An arginine on one strand of the target, glucose-inhibited division protein B from Aliidiomarina, lies at the heart of this site, where the starting antibody Fv surrounds it with aromatic side chains and a proline.

Target sequence: MRWILLILVTFTLAACVPQPRELALHVVAAEAQTLDGQLVKTSGVVRMYDDPLHYWVEDGQLNRVGLEGQNFARYVDQDVVVMGVFRMNADRGRYIEVSQIRTLR

Starting Fv: VH: QVQLVQSGAEVKKPGASVKVSCRASGYTVSKYFIHWVRQAPGQGLEWMGWSLPYRGLTNYTQKFQGRVTLTTDTSINTAYMELSRLRPDDTAVYYCARALYTPTIYGVLDPWGQGTLVTVSS VL: QSVLTQPPSASGSPGQSVTISCTGTSNNIGYGDYVSWYQHHPGKAPKLMIYEVSRRLSGVPDRFSGSKSGNTASLTVSGLQAEDEADYYCNSYANAITVVFGGGTKLTVL

Computed backbone of the complex, before any changes:
């Protein structure tokens, strides 16, 4: 009977998963200082430069947010949904530390 | 050191064209926004537009639509602004300036070229 | 005229502080963090001083500072020196591809 009380503690940790702010790309790009450190979900087309190598998402108005944390080569020129922690700093500007990325159909 | 060096002063008659060059050193000109800004005598800075050669994109104010052509020669790392059908009120100092295309920083114009005086008179 | 409104002039004595305002709308200054400030000495190219409202470019003295509140951005020059006498322009993106300038402020050191 004393072993049943240990099982109830494990269920409370799953309920604390933070939810991303789902925002259009132009909002994410414009609100950079406010969004720094927050979990965001947004969408756009993946673009890249190869010297130096870096990736970002952009929309039709060229709002742009960098993508970091993995290799995005297979997503280049595709519409994606990205989720991750938004960062803003002087050297790298606006970027997302990506935790999830998927193509749109 | 990143630098932009522009062509020398020009004197033109109304109806002519002028082509101002902007040579970059310390970076690859085609990979960044190049903005063009002018200052008429006694006036403030007037944004004309930008080009992004890597993407084949340009954008400029309606005021200059149909008169401005922005080109790049990557073999000599040089951007050009050609303004046609010149008028006396096009007399100004014309600047090129770099901006970052990458998602890092918006609205940063650094460095600037030294400026090119274009005088349009009859 | 210019989309962003600056006072045409400002002045201060050496060692004092001067604040230059730049007023736009909710569609430019009031929207996002796209404000920059340029120093322009006659006969020279404009020089970037402050970007993204308050970030100093490397090599810019820390007596230059930027801020914004609502639709108004401000450049403050503290510890005013003779070489600070110049024209100052605010700049904002109205969106990711459209740039607007203020009319400029002539700063005089008395």
């Amino acid at each position: 009977m004393r072993w049943i009380l240990l099982i109830l503690v494990t269920f409370t940790l799953a309920a604390c998963v933070p939810q991303p702010r789902e925002l259009a790309l132009h909002v994410v790009a414009a609100e950079a200082q406010t969004l720094d450190g927050q979990l965001v979900k947004t969408s756009g087309v993946v673009r890249m430069y190869d010297d130096p190598l870096h990736y970002w998402v952009e929309d039709g108005q060229l709002n742009r947010v960098g993508l970091e944390g993995q290799n995005f080569a297979r997503y280049v020129d595709q519409d994606v949904v990205v989720m991750g922690v938004f960062r803003m700093n002087a050297d790298r500007g606006r970027y997302i530390e990506v935790s999830q990325i998927r193509t749109l159909r | 050191q990143v630098q932009l060096v522009q062509s020398g002063a020009e004197v033109k008659k109304p109806g002519a064209s002028v082509k101002v060059s902007c040579r970059a050193s310390g970076y690859t000109v085609s990979k960044y926004f190049i903005h063009w800004v002018r200052q008429a005598p006694g006036q403030g800075l007037e944004w004309m537009g930008w080009s992004l050669p890597y993407r084949g994109l340009t954008n400029y104010t309606q005021k200059f639509q149909g008169r401005v052509t922005l080109t790049t020669d990557t073999s000599i790392n040089t951007a050009y602004m050609e303004l046609s059908r010149l008028r006396p009120d096009d007399t100004a100092v014309y600047y090129c300036a770099r901006a970052l295309y990458t998602p890092t920083i918006y609205g940063v114009l650094d460095p600037w070229g030294q400026g090119t005086l274009v005088t349009v008179s009859s | 005229q210019s989309v962003l409104t600056q006072p045409p002039s400002a002045s201060g004595s050496p060692g004092q502080s001067v604040t230059i305002s730049c007023t736009g709308t909710s569609n430019n200054i009031g929207y996002g963090d796209y404000v920059s400030w340029y120093q322009h000495h006659p006969g020279k190219a404009p020089k970037l001083m402050i970007y993204e409202v308050s970030r100093r470019l490397s090599g810019v003295p820390d007596r230059f500072s930027g801020s914004k509140s609502g639709n108004t951005a401000s450049l403050t020059v503290s510890g005013l020196q003779a070489e600070d006498e110049a024209d100052y322009y605010c700049n904002s993106y109205a969106n990711a591809i459209t740039v607007v300038f203020g009319g400029g402020t002539k700063l005089t050191v008395l």

All structures and outcomes here come from computer prediction, and none is measured. HC and LC mark the binder's heavy and light chains, each numbered sequentially. The arginine is target Arg64. Each variant is compared with the baseline, the best design so far, which at first is the starting Fv.

## Variant 1

What does LC Tyr31Ile/Arg55Lys/Ile97Leu, one change in each light-chain CDR, do to binding?

Result: Predicted binding is reduced. In the baseline, these three residues rest against target Ala30, Ala90 and Leu62, respectively. The variant cannot be placed reliably on the target, so its contacts are unknown and no single change can be blamed.

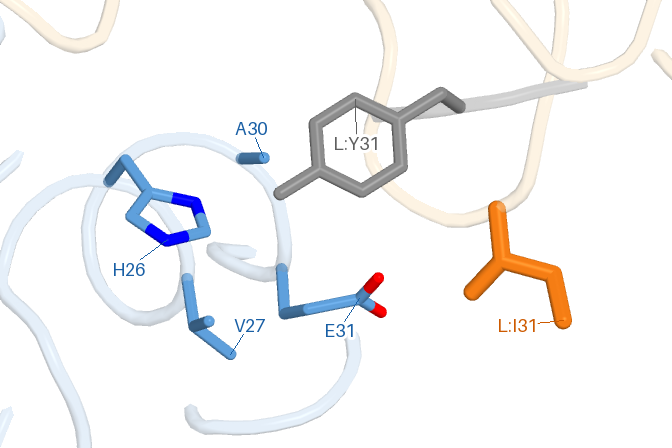
LC Tyr31Ile overlaid on the baseline pose near target Ala30 and Glu31, with the old side chain gray, the new one orange and target residues blue. In every panel, a dashed line is a polar contact in that particular model; the discussion ignores those that don't recur across predictions.

## Variant 2

How does LC Arg55Phe, in CDR-L2, fare?

Result: It is predicted to boost binding and becomes the baseline. The arginine touches only target Ala90, whereas the phenylalanine covers Met88, Asn89 and Ala90. LC framework residue Tyr51 also gains a hydrogen bond to the Ala90 backbone. A flat, nonpolar ring probably suits this uncharged patch better than a flexible cation.

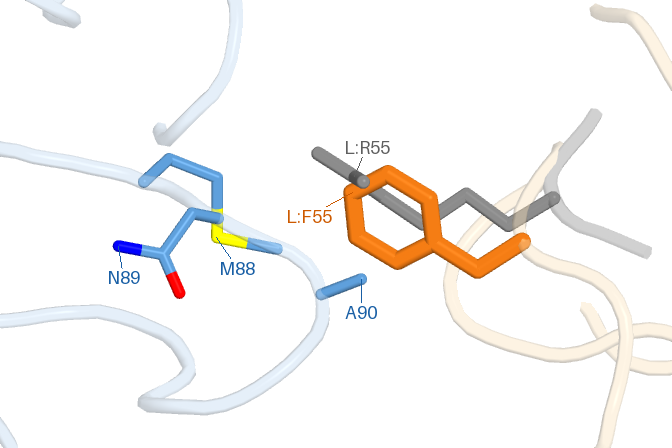
LC Arg55Phe beside target Met88, Asn89 and Ala90.

## Variant 3

What follows from HC Pro103Leu, in CDR-H3?

Result: Predicted binding is greatly reduced. The proline nestles against target Trp56 and Arg64, while the leucine variant has no dependable pose. Leucine is also nonpolar, so the proline's compact shape or its restraint on the backbone is probably what matters.

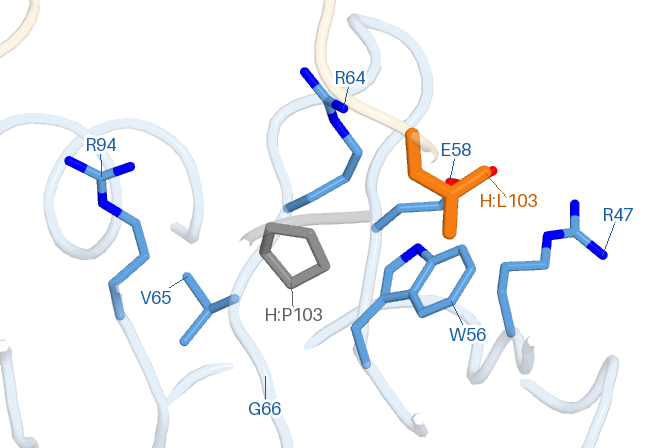
HC Pro103Leu overlaid on the baseline pose near target Trp56, Arg64 and Val65.

## Variant 4

What is the effect of HC Phe33Tyr/Thr102Ser with LC Phe55Lys?

Result: The combination is predicted to be very harmful. In the baseline, HC Phe33 in CDR-H1 meets target Leu62 and Arg64, HC Thr102 meets Tyr49, His54 and Trp56, and LC Phe55 covers Met88 to Ala90. Each change makes a packing residue more polar, but without a trustworthy pose their roles remain unclear.

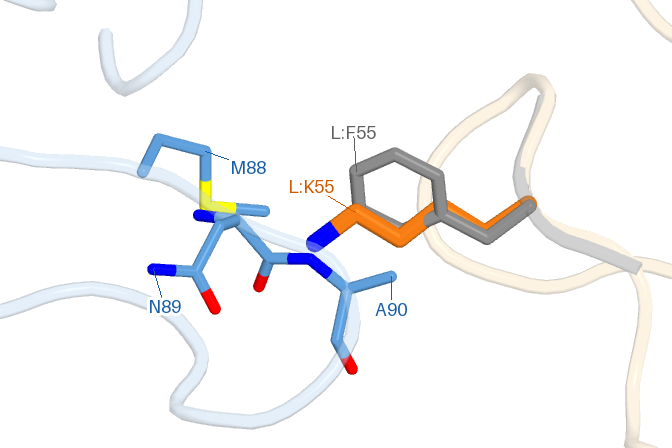
LC Phe55Lys overlaid on the baseline pose beside target Met88, Asn89 and Ala90.

## Variant 5

How does the design respond to HC Tyr101Ala, in CDR-H3?

Result: Predicted binding is essentially unchanged, and the baseline keeps its tyrosine. That residue lies against target Tyr49, Trp56, Glu58 and Arg64, with hydrogen bonds to the last two. Alanine only grazes His54, and HC Phe33 loses contact with Leu62. The contacts do not explain this tolerance, a reminder that a well-connected residue can be dispensable.

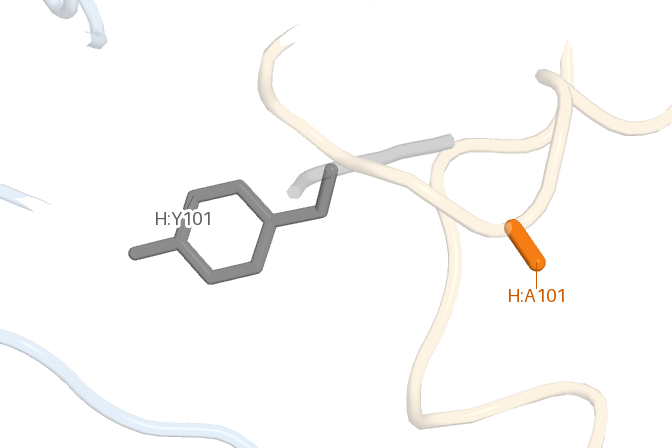
HC Tyr101Ala, with the baseline overlaid on the variant's pose and no target residue near enough to draw.

## Variant 6

What happens with HC Ala99Glu/Thr102His, both in CDR-H3?

Result: Predicted binding is improved, and both changes enter the baseline. Position 99 has no stable target contact before or after. At 102, the threonine's contacts with target Tyr49, His54 and Trp56 give way to histidine packing on Arg92. HC Ile105 also reaches Arg92, while HC Phe33 leaves Leu62. Engaging the Arg92 loop may help, as may added negative charge near an arginine-rich site, but neither change is tested alone.

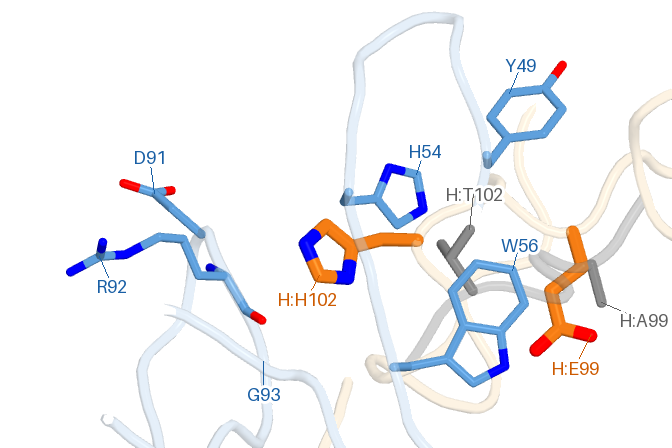
HC Ala99Glu/Thr102His with target Tyr49, His54, Trp56 and Arg92.

## Variant 7

Where does HC Leu57Glu with LC Phe55Lys leave binding?

Result: This pair is predicted to diminish binding sharply. HC Leu57, in CDR-H2, normally sits against target Leu62, and LC Phe55 against Met88 to Ala90. No reliable pose emerges. Both changes put a charge where nonpolar packing stood, so either could be responsible.

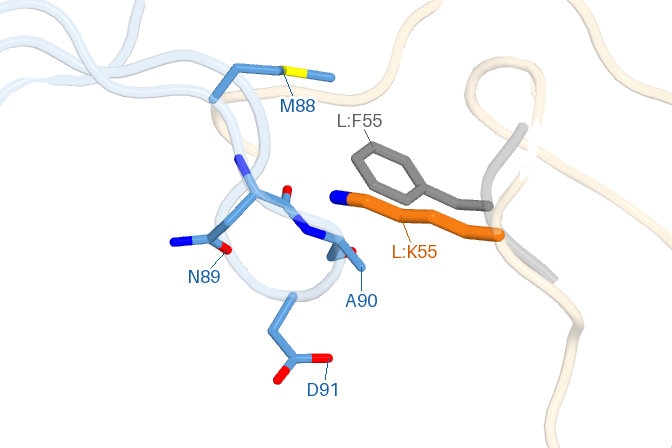
LC Phe55Lys overlaid on the baseline pose near target Met88, Asn89 and Ala90.

## Variant 8

How does HC Pro103Ser/Tyr106Ile, within CDR-H3, compare?

Result: Predicted binding is much reduced. Serine keeps the proline's contact with target Trp56 but loses His54 and the backbone hydrogen bond to Arg64. Tyr106 packs against Arg64 and Arg94 and bonds to the Arg64 backbone, whereas isoleucine merely brushes Arg94. HC His102 picks up a backbone bond to Arg64, but contacts elsewhere with Asn63, Val65 and Arg92 disappear. Together, the changes seem to loosen the hold on the central strand.

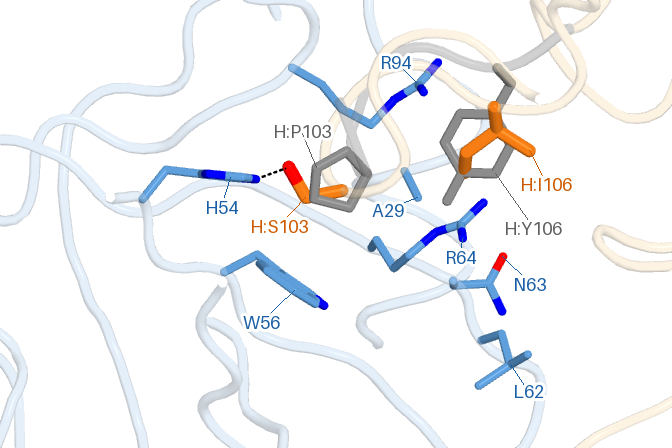
HC Pro103Ser/Tyr106Ile with target His54, Trp56, Arg64 and Arg94.

## Variant 9

What comes of HC His102Pro with LC Asp33Asn, the latter in CDR-L1?

Result: The pair is predicted to be harmful. Proline keeps the contact with target Arg92 and adds His54, and HC Glu99 gains a salt bridge to Arg64. However, LC Asp33 hydrogen-bonds to the backbone of target Ala30 and Gln33, while asparagine makes no lasting contact. LC Tyr34 also lets go of Ala30. The losses at this helical stretch may outweigh the gains.

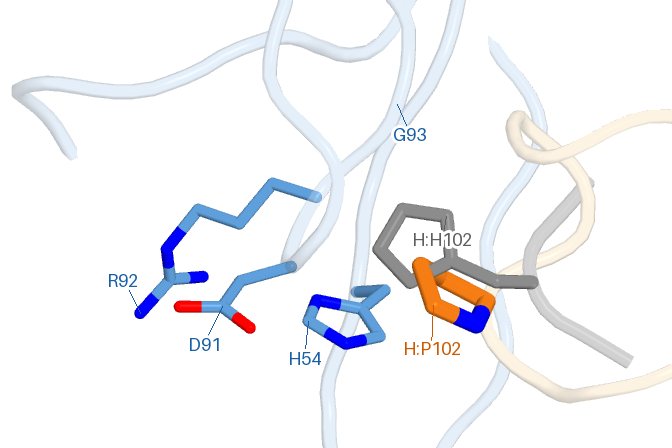
HC His102Pro near target His54 and Arg92.

## Variant 10

What does LC Phe55Arg/Ala96Gly, spanning CDR-L2 and CDR-L3, do?

Result: It is predicted to diminish binding greatly. Arginine touches only target Ala90, giving up Met88 and Asn89, and LC Tyr51 loses its bond to the Ala90 backbone. Glycine lacks the alanine's methyl group and no longer meets Asn63. Undoing variant 2 probably accounts for part of the drop, and the glycine may add to it.

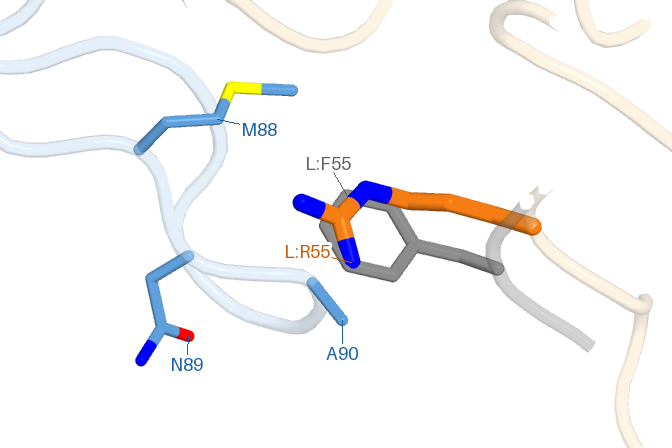
LC Phe55Arg beside target Met88, Asn89 and Ala90.

## Variant 11

How does HC Tyr106Asn with LC Tyr34Phe turn out?

Result: Predicted binding is strongly reduced. Asparagine still hydrogen-bonds to target Arg64 but lacks the ring that lies against Arg64 and Arg94. LC Phe34 stays on Ala29 and Ala30 and adds Arg94, yet has no hydroxyl for the Ala30 backbone. A new salt bridge from HC Glu99 to Arg64 does not rescue the variant. Either tyrosine, or both, may be important.

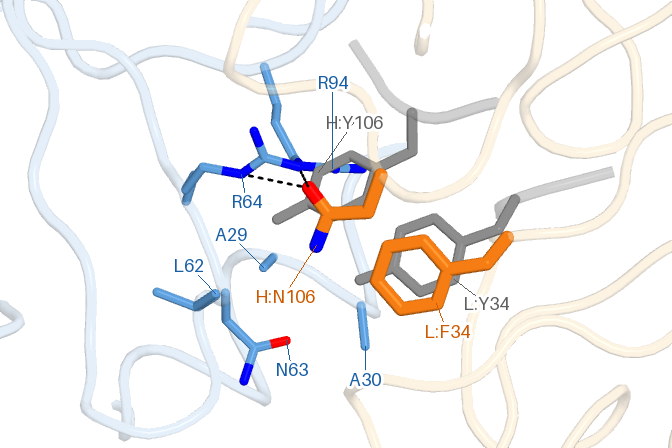
HC Tyr106Asn and LC Tyr34Phe with target Ala29, Ala30, Arg64 and Arg94.

## Variant 12

What is the outcome of LC Asp33Gly/Phe55Lys?

Result: These changes are predicted to be very harmful. Glycine loses the aspartate's hold on target Ala30 and Gln33, and LC Tyr34 again loses its bond to Ala30. Lysine touches Ala90 and bonds to its backbone but leaves Met88 and Asn89 uncovered. HC Thr104 also loses a backbone bond to Arg94. The cost could come from either light-chain loop.

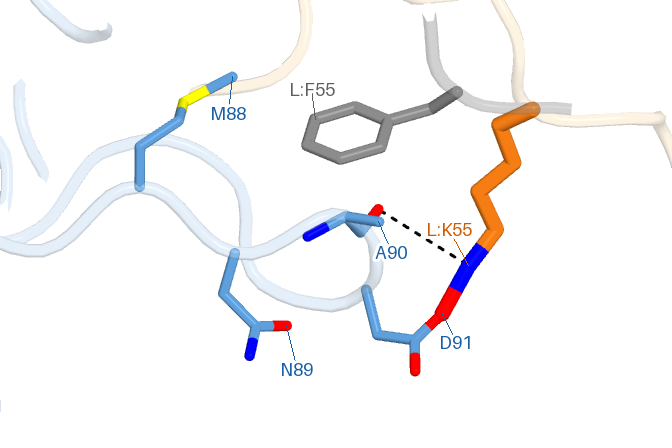
LC Phe55Lys near target Met88, Asn89 and Ala90.

## Variant 13

How does binding respond to LC Asp33Arg/Tyr51Ile?

Result: Predicted binding is far weaker. Arginine, longer and opposite in charge, keeps none of the aspartate's contacts with target Ala30 and Gln33, and LC Tyr34 slips off Ala30. Isoleucine cannot supply the tyrosine's hydrogen bond to the Ala90 backbone and scarcely reaches that residue. A new bond from LC Tyr31 to target Glu31 apparently cannot offset these losses.

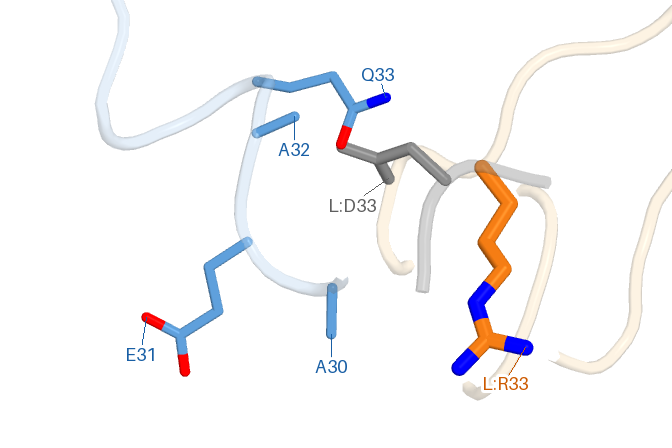
LC Asp33Arg near target Ala30, Glu31 and Gln33.

## Variant 14

What does HC Arg55Glu, in CDR-H2, bring?

Result: This single change is predicted to diminish binding severely. The arginine forms a salt bridge with target Glu58 but also sits near the like-charged Arg47. The glutamate variant yields no credible pose. Breaking the bridge and placing two acids together probably costs more than any attraction to Arg47 repays.

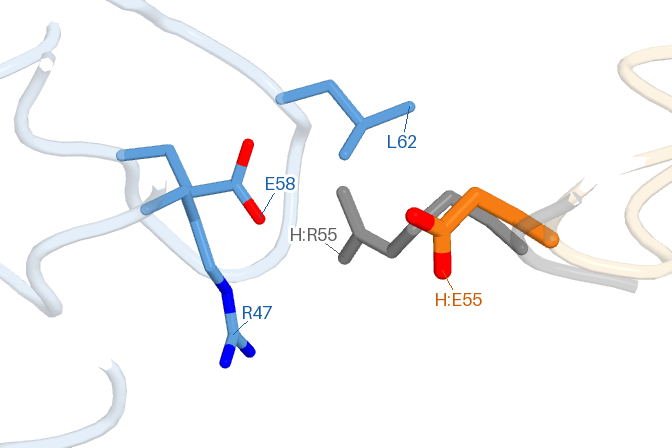
HC Arg55Glu overlaid on the baseline pose near target Arg47 and Glu58.

## Variant 15

What happens with HC His102Phe/Val108Ala, in CDR-H3, plus LC Leu57Pro, in CDR-L2?

Result: The trio is predicted to be helpful and becomes the baseline. HC His102 touches target Arg92, but phenylalanine has no consistent contact, and neither do the other two positions, before or after. HC Ile105 also leaves Arg92, while HC Thr104 gains Gly93. These contacts do not explain the improvement, which may reflect loop shape and cannot be credited to one change.

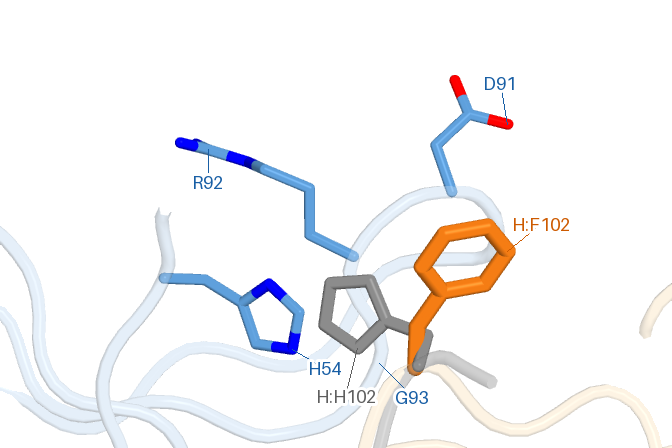
HC His102Phe near target His54, Arg92 and Gly93.

## Variant 16

How does HC Ile105Phe, in CDR-H3, fare with LC Glu52Ser, in CDR-L2?

Result: Predicted binding is reduced. Phenylalanine extends the isoleucine's contact with target Gly93 across Ala90 to Gly93. Serine keeps the glutamate's backbone bond to Gln33 but loses its packing on Met88 and its salt bridge with Arg94. The lost charge pair may matter more than the wider coverage, though the ring itself could also fit poorly.

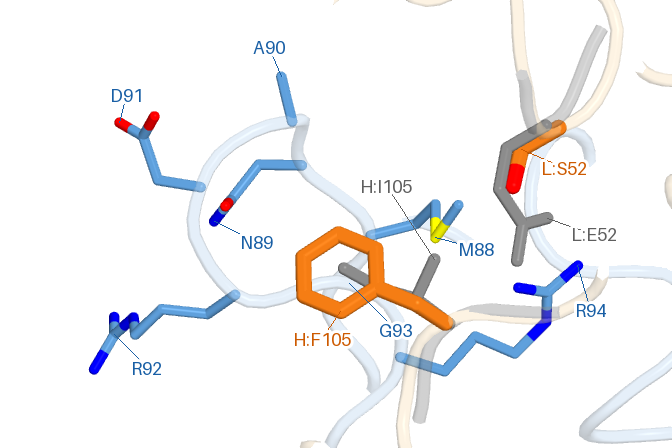
HC Ile105Phe and LC Glu52Ser with target Met88, Ala90, Gly93 and Arg94.

## The final design

Variant 15 is the best overall, with a confidently modelled interface and predicted binding much improved over the start. It carries HC Ala99Glu/Thr102Phe/Val108Ala and LC Arg55Phe/Leu57Pro.

Final Fv: VH: QVQLVQSGAEVKKPGASVKVSCRASGYTVSKYFIHWVRQAPGQGLEWMGWSLPYRGLTNYTQKFQGRVTLTTDTSINTAYMELSRLRPDDTAVYYCARELYFPTIYGALDPWGQGTLVTVSS VL: QSVLTQPPSASGSPGQSVTISCTGTSNNIGYGDYVSWYQHHPGKAPKLMIYEVSFRPSGVPDRFSGSKSGNTASLTVSGLQAEDEADYYCNSYANAITVVFGGGTKLTVL

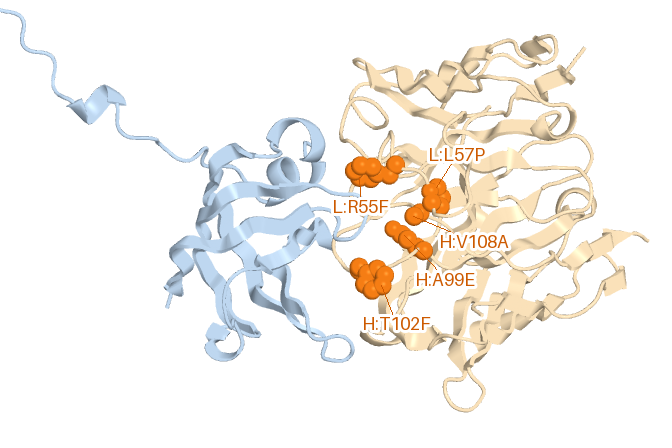
The final complex, with the target pale blue, the binder pale orange and side chains that differ from the start as orange spheres.

## What this target wants

Single changes give the clearest guidance. The predictions favor phenylalanine at LC 55 over target Met88 to Ala90, proline at HC 103 against Trp56 and Arg64, and arginine at HC 55 opposite Glu58. HC Tyr101 appears dispensable.

With less certainty, since the changes come in groups, they favor HC Tyr106 against target Arg64 and Arg94, an acid at LC 52 for Arg94, and nonpolar HC Leu57 on Leu62. They also favor hydrogen bonds to the target backbone from LC Asp33, Tyr34 and Tyr51. HC 102 accepts histidine or phenylalanine and needs no direct contact.

The predictions argue against a positive charge at LC 55, an acid at HC 55, leucine at HC 103, and giving up those backbone hydrogen bonds. Added contacts alone are no guarantee of better predicted binding.